Side-chain preferences of a minibinder against an antibiotic biosynthesis monooxygenase

The binder covers a surface formed by a helical stretch, an adjoining loop and nearby strands of the target, an antibiotic biosynthesis monooxygenase from an Alphaproteobacteria bacterium. The starting design is a 91-residue minibinder that meets this surface with two helices.

Target sequence: MPKIIEKGTPMSQVMIVVEFETKPEHRSQFIDLMREHAERSRRDDGCLQFDLMLPKDDDKHVFLVEKWRDQEALEAHAKGPMPGNTYKDWIVGRKVARGAPAD

Starting binder sequence: SIIAALEARLARYKRDKAKTTRKYKRYDRRYKKAARKIKRAGGGASKADRELLRQLNKDLGSLNWYIGTLQDEIEEIERRLKRERAEAARQ

The predicted pose of the binder on its target:
């Protein structure tokens, strides 16, 4: 039997945009790390999109654009292997936006 | 109800965050101890000591990412609860 979201939840997908501000001297190291992270993350069950986005007119920020089948897939991803803790020294900060697809 | 479901999830995430934060602190103390030992060795650090530091860095990374994810989820649920409770109060 197919697994159905009970009570007719109309949308299960989760979209996430993560914005990192990089330190100038560590930007290329951080981009390389995030490229590897994106490649691994795309193989996780329920990953529908995991893109590294580099702004064309901005040399400070790096974005991750993510879409997950459901909250459970996102939680499983979050509990899985992640980049080592050294990355924290390469960034100034992190912001997150999350939601559901409009369509 | 949506509110009850969100409250249950919020409680679970807060518990997981607290547990993961305690583990992070334990591993961070071990990492700092290993790092000081390697620094004092000046290039003479054993292969075992270097591998321990590398493994602790990986473990700390995974713990930190999960803590961050849980904090993001907590903040989002809190915003949703504020909206849902306000809507319910208008009913």
């Amino acid at each position: 039997m197919p697994k159905i979201i009970e009570k007719g939840t109309p949308m299960s997908q989760v979209m996430i945009v993560v914005e990192f501000e990089t330190k100038p001297e560590h930007r290329s190291q951080f981009i390389d790390l995030m490229r590897e992270h994106a490649e691994r993350s795309r193989r996780d069950d329920g990953c529908l999109q995991f893109d590294l986005m580099l702004p064309k007119d901005d040399d400070k920020h790096v974005f991750l654009v993510e879409k997950w089948r459901d909250q459970e897939a996102l939680e499983a991803h979050a509990k899985g292997p992640m980049p080592g803790n050294t990355y924290k020294d390469w960034i100034v900060g992190r912001k997150v936006a999350r939601g559901a697809p409009a369509d | 109800s949506i509110i009850a479901a969100l409250e249950a999830r919020l409680a679970r995430y807060k518990r997981d965050k607290a547990k993961t934060t305690r583990k992070y602190k334990r591993y961070d103390r071990r990492y700092k101890k290993a790092a000081r030992k390697i620094k004092r060795a000046g290039g003479g650090a054993s292969k075992a000591d270097r591998e321990l530091l590398r493994q602790l860095n990986k473990d700390l990374g995974s713990l930190n990412w999960y803590i961050g994810t849980l904090q993001d989820e907590i903040e989002e649920i809190e915003r949703r609860l504020k909206r849902e409770r306000a809507e319910a109060a208008r009913q």

All structures here are predicted, and every verdict on binding is computed from them rather than measured. Each candidate is made from the incumbent, the best design so far, and compared with it. Substitutions always refer to the binder.

1. The first candidate combines R9L and N57Q. R9, in the first helix, only grazes the target's Q71, while N57, in the second, rests on target G84 and hydrogen-bonds to N85 and T86. The result is a large predicted loss, and the binder cannot be placed reliably. Glutamine may be too long to reproduce asparagine's bonds, although R9L could also contribute.

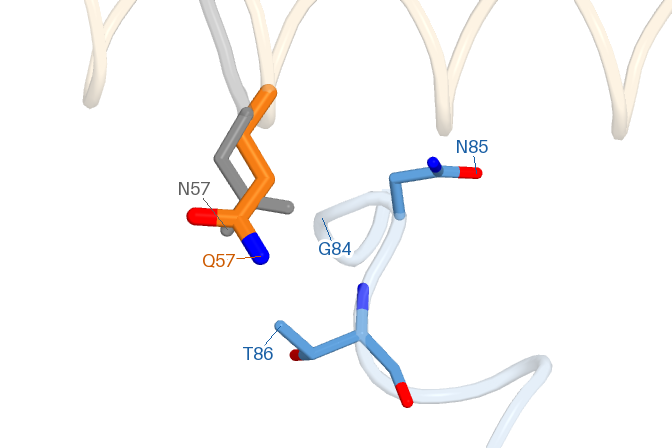
N57Q beside target G84, N85 and T86, with the old side chain in gray, the new in orange and target residues in blue. These views use one predicted model apiece and draw its polar contacts as dashes; only those that persist from model to model count as bonds in the text.

2. N57F and L60D alter both the asparagine bonded to the target's G84–T86 segment and the leucine lying against its N85. A large predicted loss follows, with no dependable binding geometry. Phenylalanine has no side-chain hydrogen-bonding group, and aspartate puts a charge where a nonpolar contact was, so either could be responsible.

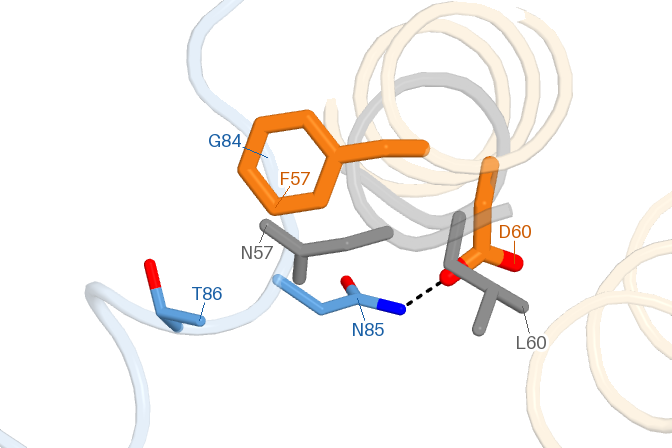
N57F and L60D with target G84, N85 and T86.

3. Y24L and Y66S replace two tyrosines. Y24, in the first helix, hydrogen-bonds to target N85 and K88, and Y66, in the second, lies against A78 and K79. The pair brings a large predicted loss and leaves the binder's position uncertain. Removing a hydroxyl from one helix and a broad ring from the other plausibly weakens the hold of both.

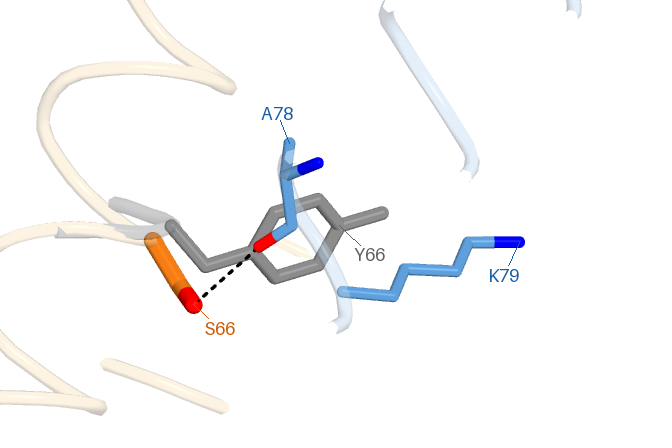
Y66S near target A78 and K79.

4. E73F replaces a second-helix glutamate that hydrogen-bonds to target Q71 and forms a salt bridge with R98. Here the predicted gain is large, and the candidate becomes the incumbent. The phenyl ring settles against target L74, E75 and R98. This lone substitution suggests that covering the leucine and the hydrocarbon portions of its charged neighbours, with a ring of suitable size, is worth more than the polar bonds surrendered.

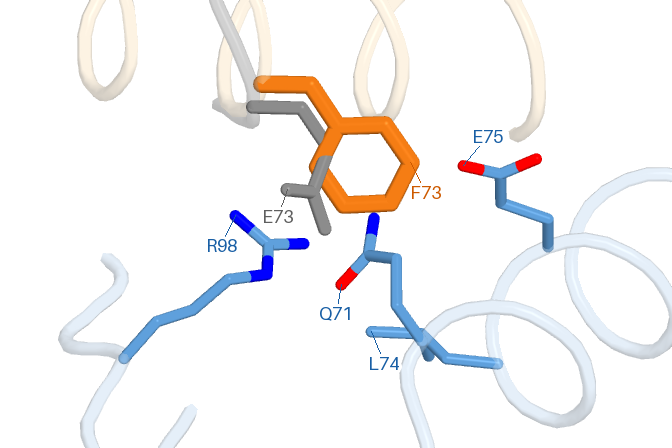
E73F among target Q71, L74, E75 and R98.

5. L60H changes the leucine against target N85, and F73L the new ring against L74, E75 and R98. Together they produce a large predicted loss. H60 hydrogen-bonds to N85, but the binder's Y24 and N57 each lose a bond to that residue, and L73 reaches only R98. Both thinner packing and a disturbed polar network are plausible causes.

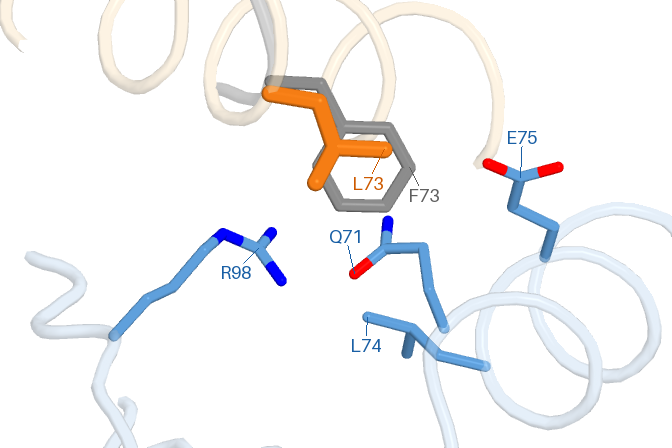
F73L with target Q71, L74, E75 and R98.

6. W65E and D72E lie along the second helix. W65 nestles among target F20, M34, M82, P83 and Y87, while D72 touches V96 and forms salt bridges with R94 and R98. The candidate suffers a large predicted loss, and no trustworthy arrangement emerges. A carboxylate is probably a poor match for that largely nonpolar pocket, although the longer acid at 72 may add to the problem.

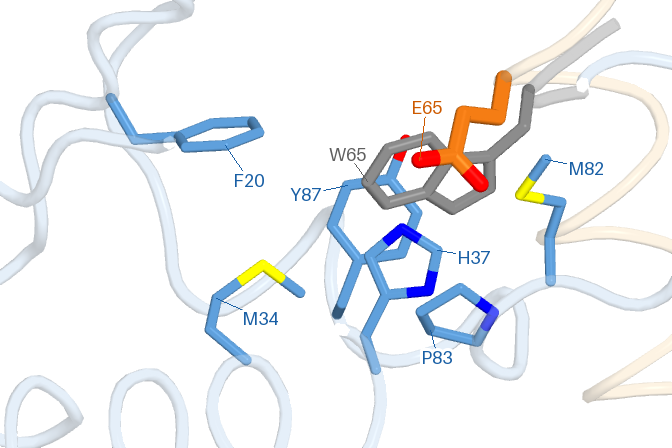
W65E, superposed on the earlier design's pose, with target F20, M34, M82, P83 and Y87.

7. W65Y and Y66W exchange the binder's ring in that pocket with its ring against target A78 and K79. The exchange is a large predicted loss. Y65 touches only A78 and M82, whereas W66 keeps the old contacts and adds E75. The binder also loses the bond from N64 to target Y87 and the salt bridge from D72 to R94, suggesting that this combination seats the helix less well.

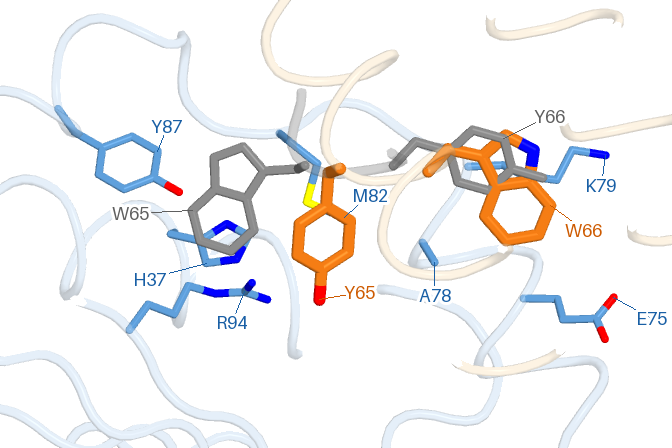
W65Y and Y66W with target H37, E75, A78, K79, M82, Y87 and R94.

8. T69K lengthens a threonine resting on target A78, and F73W enlarges the ring over L74, E75 and R98. Relative to the incumbent, this is a large predicted loss, without a credible docking position. Either side chain may be too bulky, and lysine also brings positive charge near the target's R94 and R98.

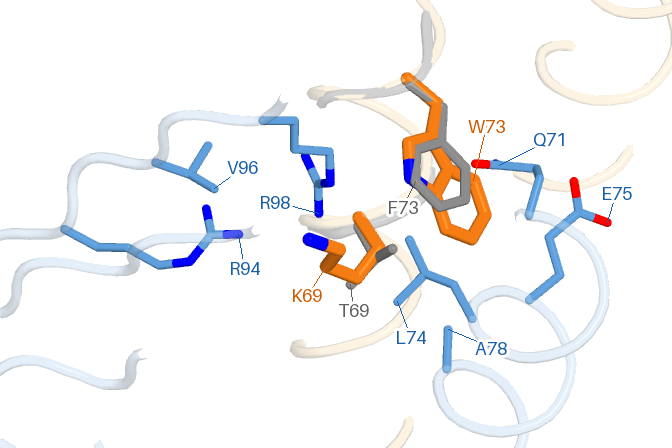
F73W and T69K, superposed on the earlier design's pose, with target L74, E75, A78, R94 and R98.

9. Y13T replaces a first-helix tyrosine hydrogen-bonded to target Q71 and E75, and D72M the aspartate paired with R94 and R98. The model returns a large predicted loss. The binder adopts a different pose, with T13 making no lasting contact and M72 lying against target G80 and P81. Removing two anchors at once probably lets it settle elsewhere.

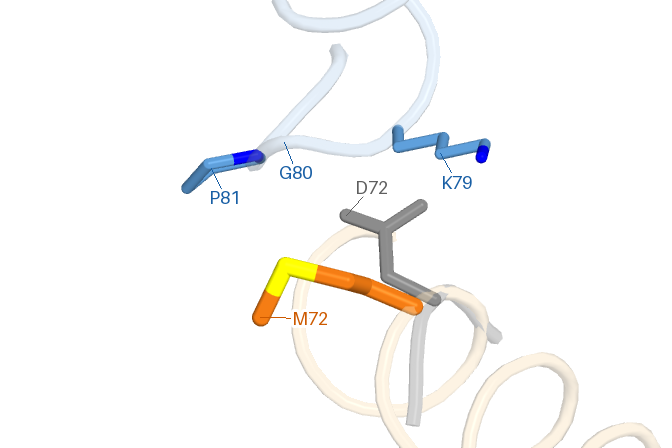
D72M near target K79, G80 and P81, with the old binder superposed on the new pose.

10. E76Y and R80E sit toward the end of the second helix, where E76 only brushes target R98 and R80 has no persistent partner. The pair yields a clear predicted gain and is carried forward. Y76 now lies against R98, which F73 ceases to contact, while E80 stays out of contact. An aromatic face suits arginine's flat, charged group and may explain the gain, but neither substitution is tested alone.

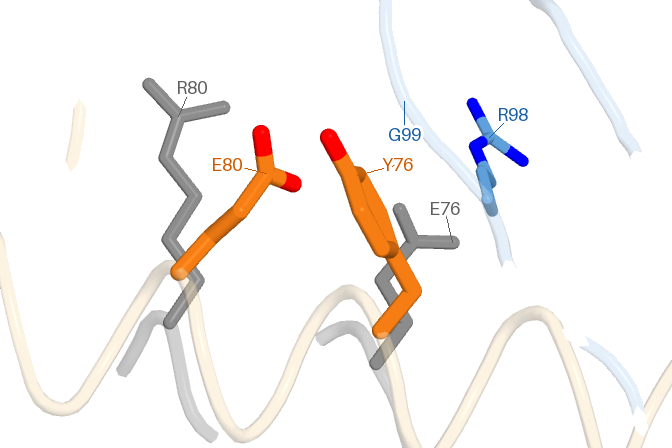
E76Y and R80E with target R98 and G99.

11. G61F adds a ring where the second helix skims target residues M82 through N85. On its own it causes a large predicted loss, and the complex can no longer be modelled with confidence. Glycine probably permits a close approach that leaves no room for a bulky side chain.

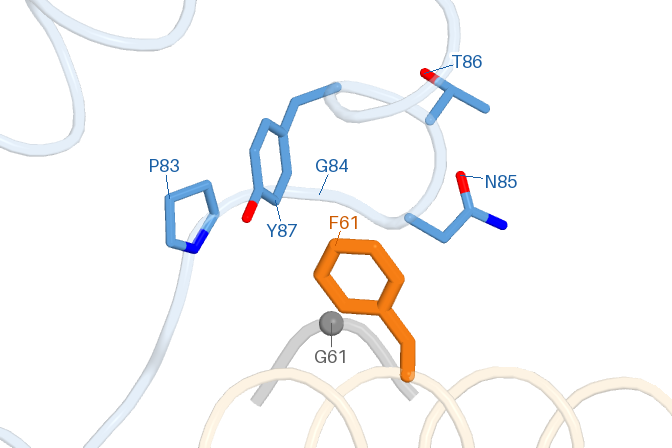
G61F beside the target segment from P83 to Y87.

12. K58S shortens a lysine in marginal contact with target M82 and G84, and F73N replaces the ring against L74 and E75. The predicted loss is large. S58 just grazes G84, N73 hydrogen-bonds to R98, and the binder's W65 loses contact with target F20. Since K58 touches so little, the missing ring is the likelier cause.

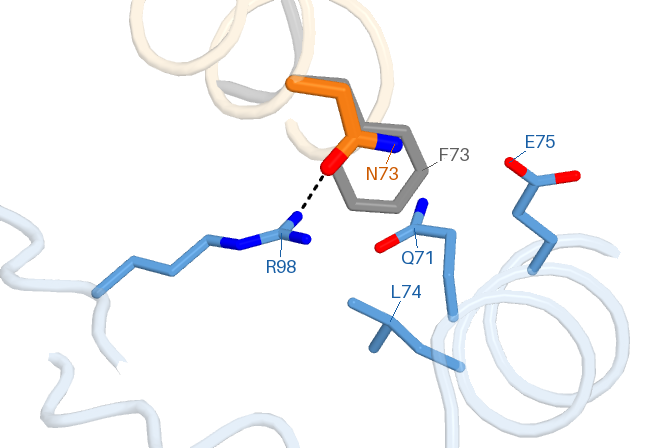
F73N with target Q71, L74, E75 and R98.

13. N64R replaces an asparagine that hydrogen-bonds to target Y87 and touches K88, while F73Y adds a hydroxyl to the ring against L74 and E75. These changes amount to a large predicted loss. The pose shifts, leaving R64 without a stable partner and Y73 against target E36 and H37, and the binder's R12 loses its salt bridge to E75. Arginine may fit poorly beside K88, but its effect cannot be separated from the tyrosine's.

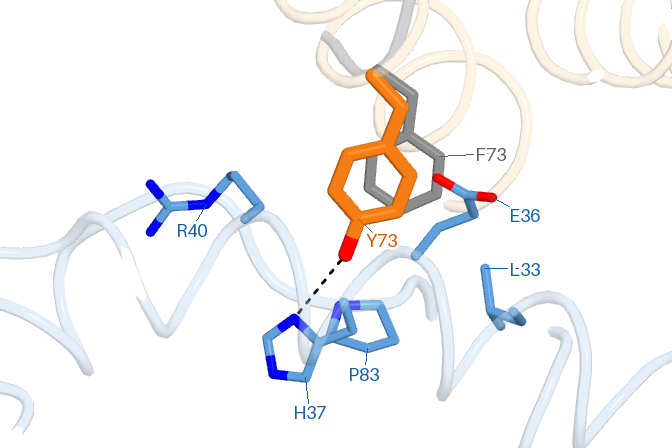
F73Y near target E36 and H37, with the old binder superposed on the new pose.

14. Y13F removes the hydroxyl from the tyrosine that lies against target E75 and hydrogen-bonds to it and Q71. The prediction is essentially unchanged, so the incumbent stays. F13 keeps the packing against E75 without either bond, suggesting that the hydroxyl contributes little overall.

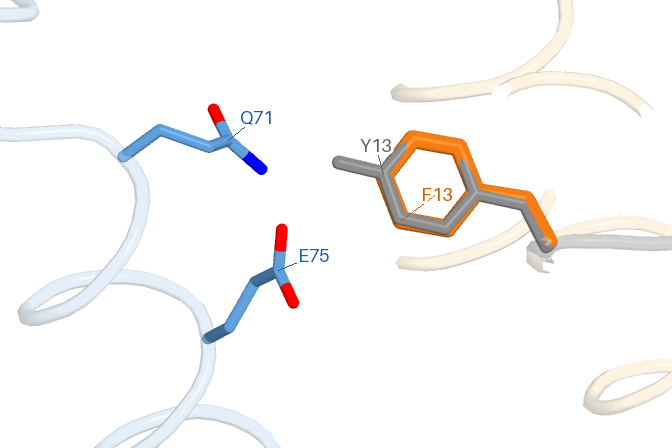
Y13F with target Q71 and E75.

15. R12Y replaces the first-helix arginine paired with target E75, and F73Y again alters the ring against L74 and E75. A large predicted loss results. Y12 finds no regular partner, and Y73 lies against target Q71 and R98 instead. The broken salt bridge may matter, although tyrosine at 73 has now left the phenylalanine's contacts in both candidates containing it.

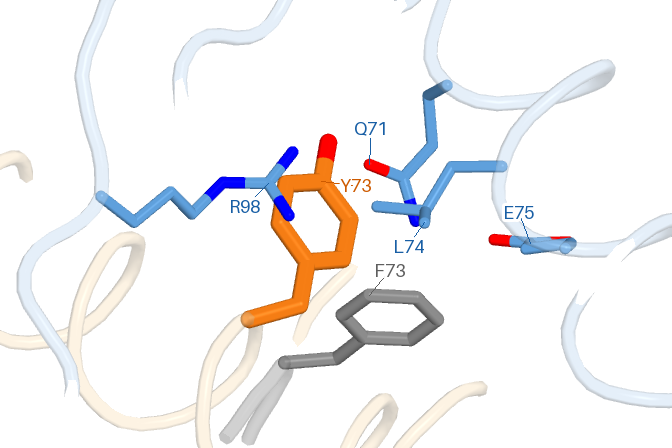
F73Y with target Q71, L74, E75 and R98.

16. W65Y changes the tryptophan among target F20, M34, M82, P83 and Y87, and G68W changes a glycine that scarcely reaches R94. With a clear predicted gain, this candidate becomes the incumbent. Y65 hydrogen-bonds to target H37 and H77, touches A78 and M82, and bonds through its backbone to Y87. W68 spreads across Y87, K88, I91 and R94, while the binder's N57 releases T86. Since W65Y also appears in the losing candidate 7, its value may depend on its companion, here a tryptophan covering surface that glycine cannot.

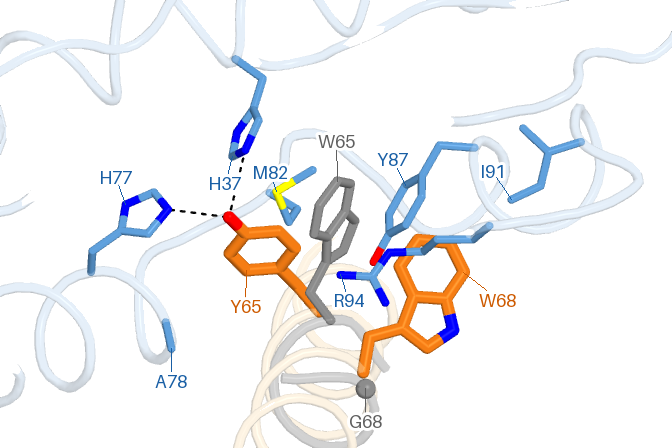
W65Y and G68W with target H37, H77, A78, M82, Y87, I91 and R94.

17. Y13R replaces the tyrosine bonded to target Q71 and E75, and Y76I the tyrosine against R98. The outcome is a large predicted loss. R13 forms a salt bridge with E75, but the binder's R12 loses its own, and G61 and N64 lose their bonds to target Y87. I76 still touches R98. The new arginine seems merely to displace its neighbour, and isoleucine may cover R98 less well than a ring.

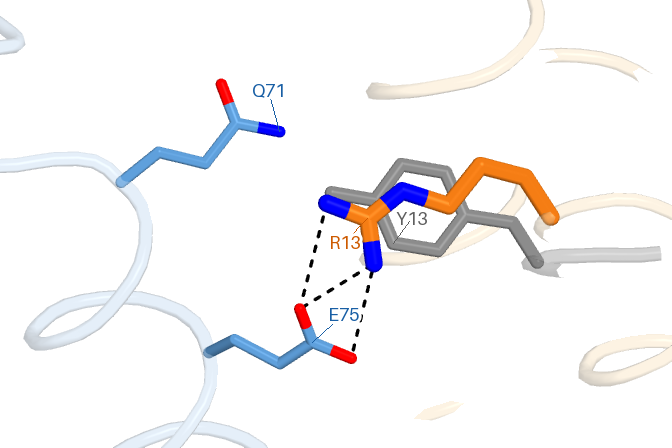
Y13R with target Q71 and E75.

18. N57D and F73D introduce acids in place of the asparagine against target G84 and N85 and the ring against L74 and E75. They incur a large predicted loss. D57 keeps the asparagine's contacts and adds bonds to T86. D73 bonds to Q71 and pairs with R98, as the original glutamate did, while the binder's Y13 loses E75. The likelier cause is the reversal of the nonpolar packing won in candidate 4.

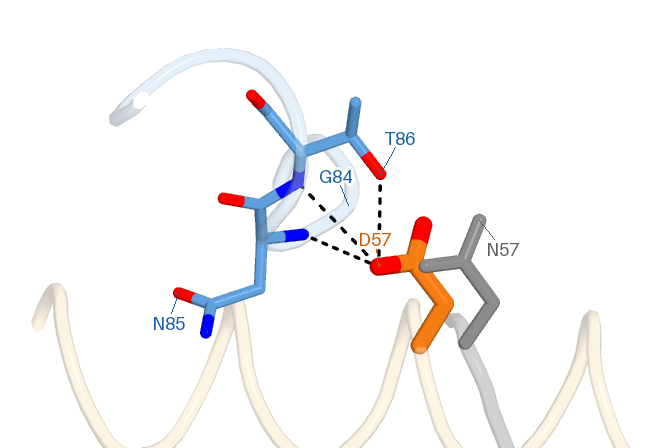
N57D with target G84, N85 and T86.

The best design overall is candidate 16, which carries W65Y, G68W, E73F, E76Y and R80E. Its interface is modelled with confidence, and it represents a large predicted gain over the start.

Final binder sequence: SIIAALEARLARYKRDKAKTTRKYKRYDRRYKKAARKIKRAGGGASKADRELLRQLNKDLGSLNYYIWTLQDFIEYIERELKRERAEAARQ

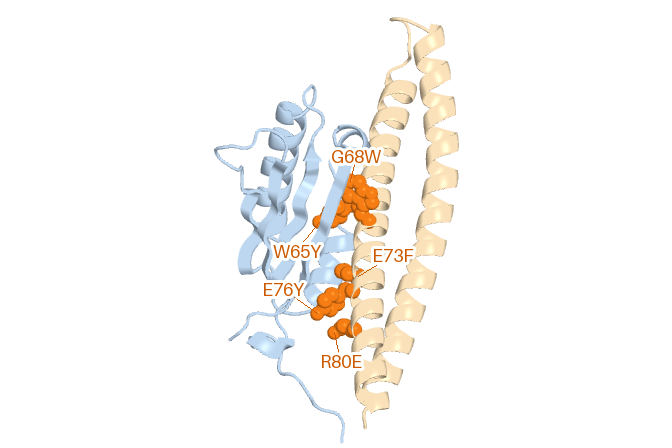
The final complex, with the target in pale blue, the binder in pale orange and side chains that differ from the start as orange spheres.

The predictions favor a second helix rich in aromatic side chains. The best-supported choice is phenylalanine at binder position 73, against target L74 and E75. Tyrosine at 65 and tryptophan at 68 are favored together, the first bonding to target H37 and H77 and the second covering Y87, K88, I91 and R94. Tyrosine at 76, introduced alongside E80, covers target R98, and the retained Y66 lies against A78 and K79.

Around these rings, the favored design keeps R12 paired with target E75, D72 with R94, N64 bonded to Y87, and Y24, N57 and L60 gathered at N85. Position 13 accepts tyrosine or phenylalanine about equally. The predictions argue against bulk at 61, where glycine approaches the target closely. They also disfavor an acid at 65, lysine at 69 and every later replacement of F73, though those substitutions are tested only in pairs.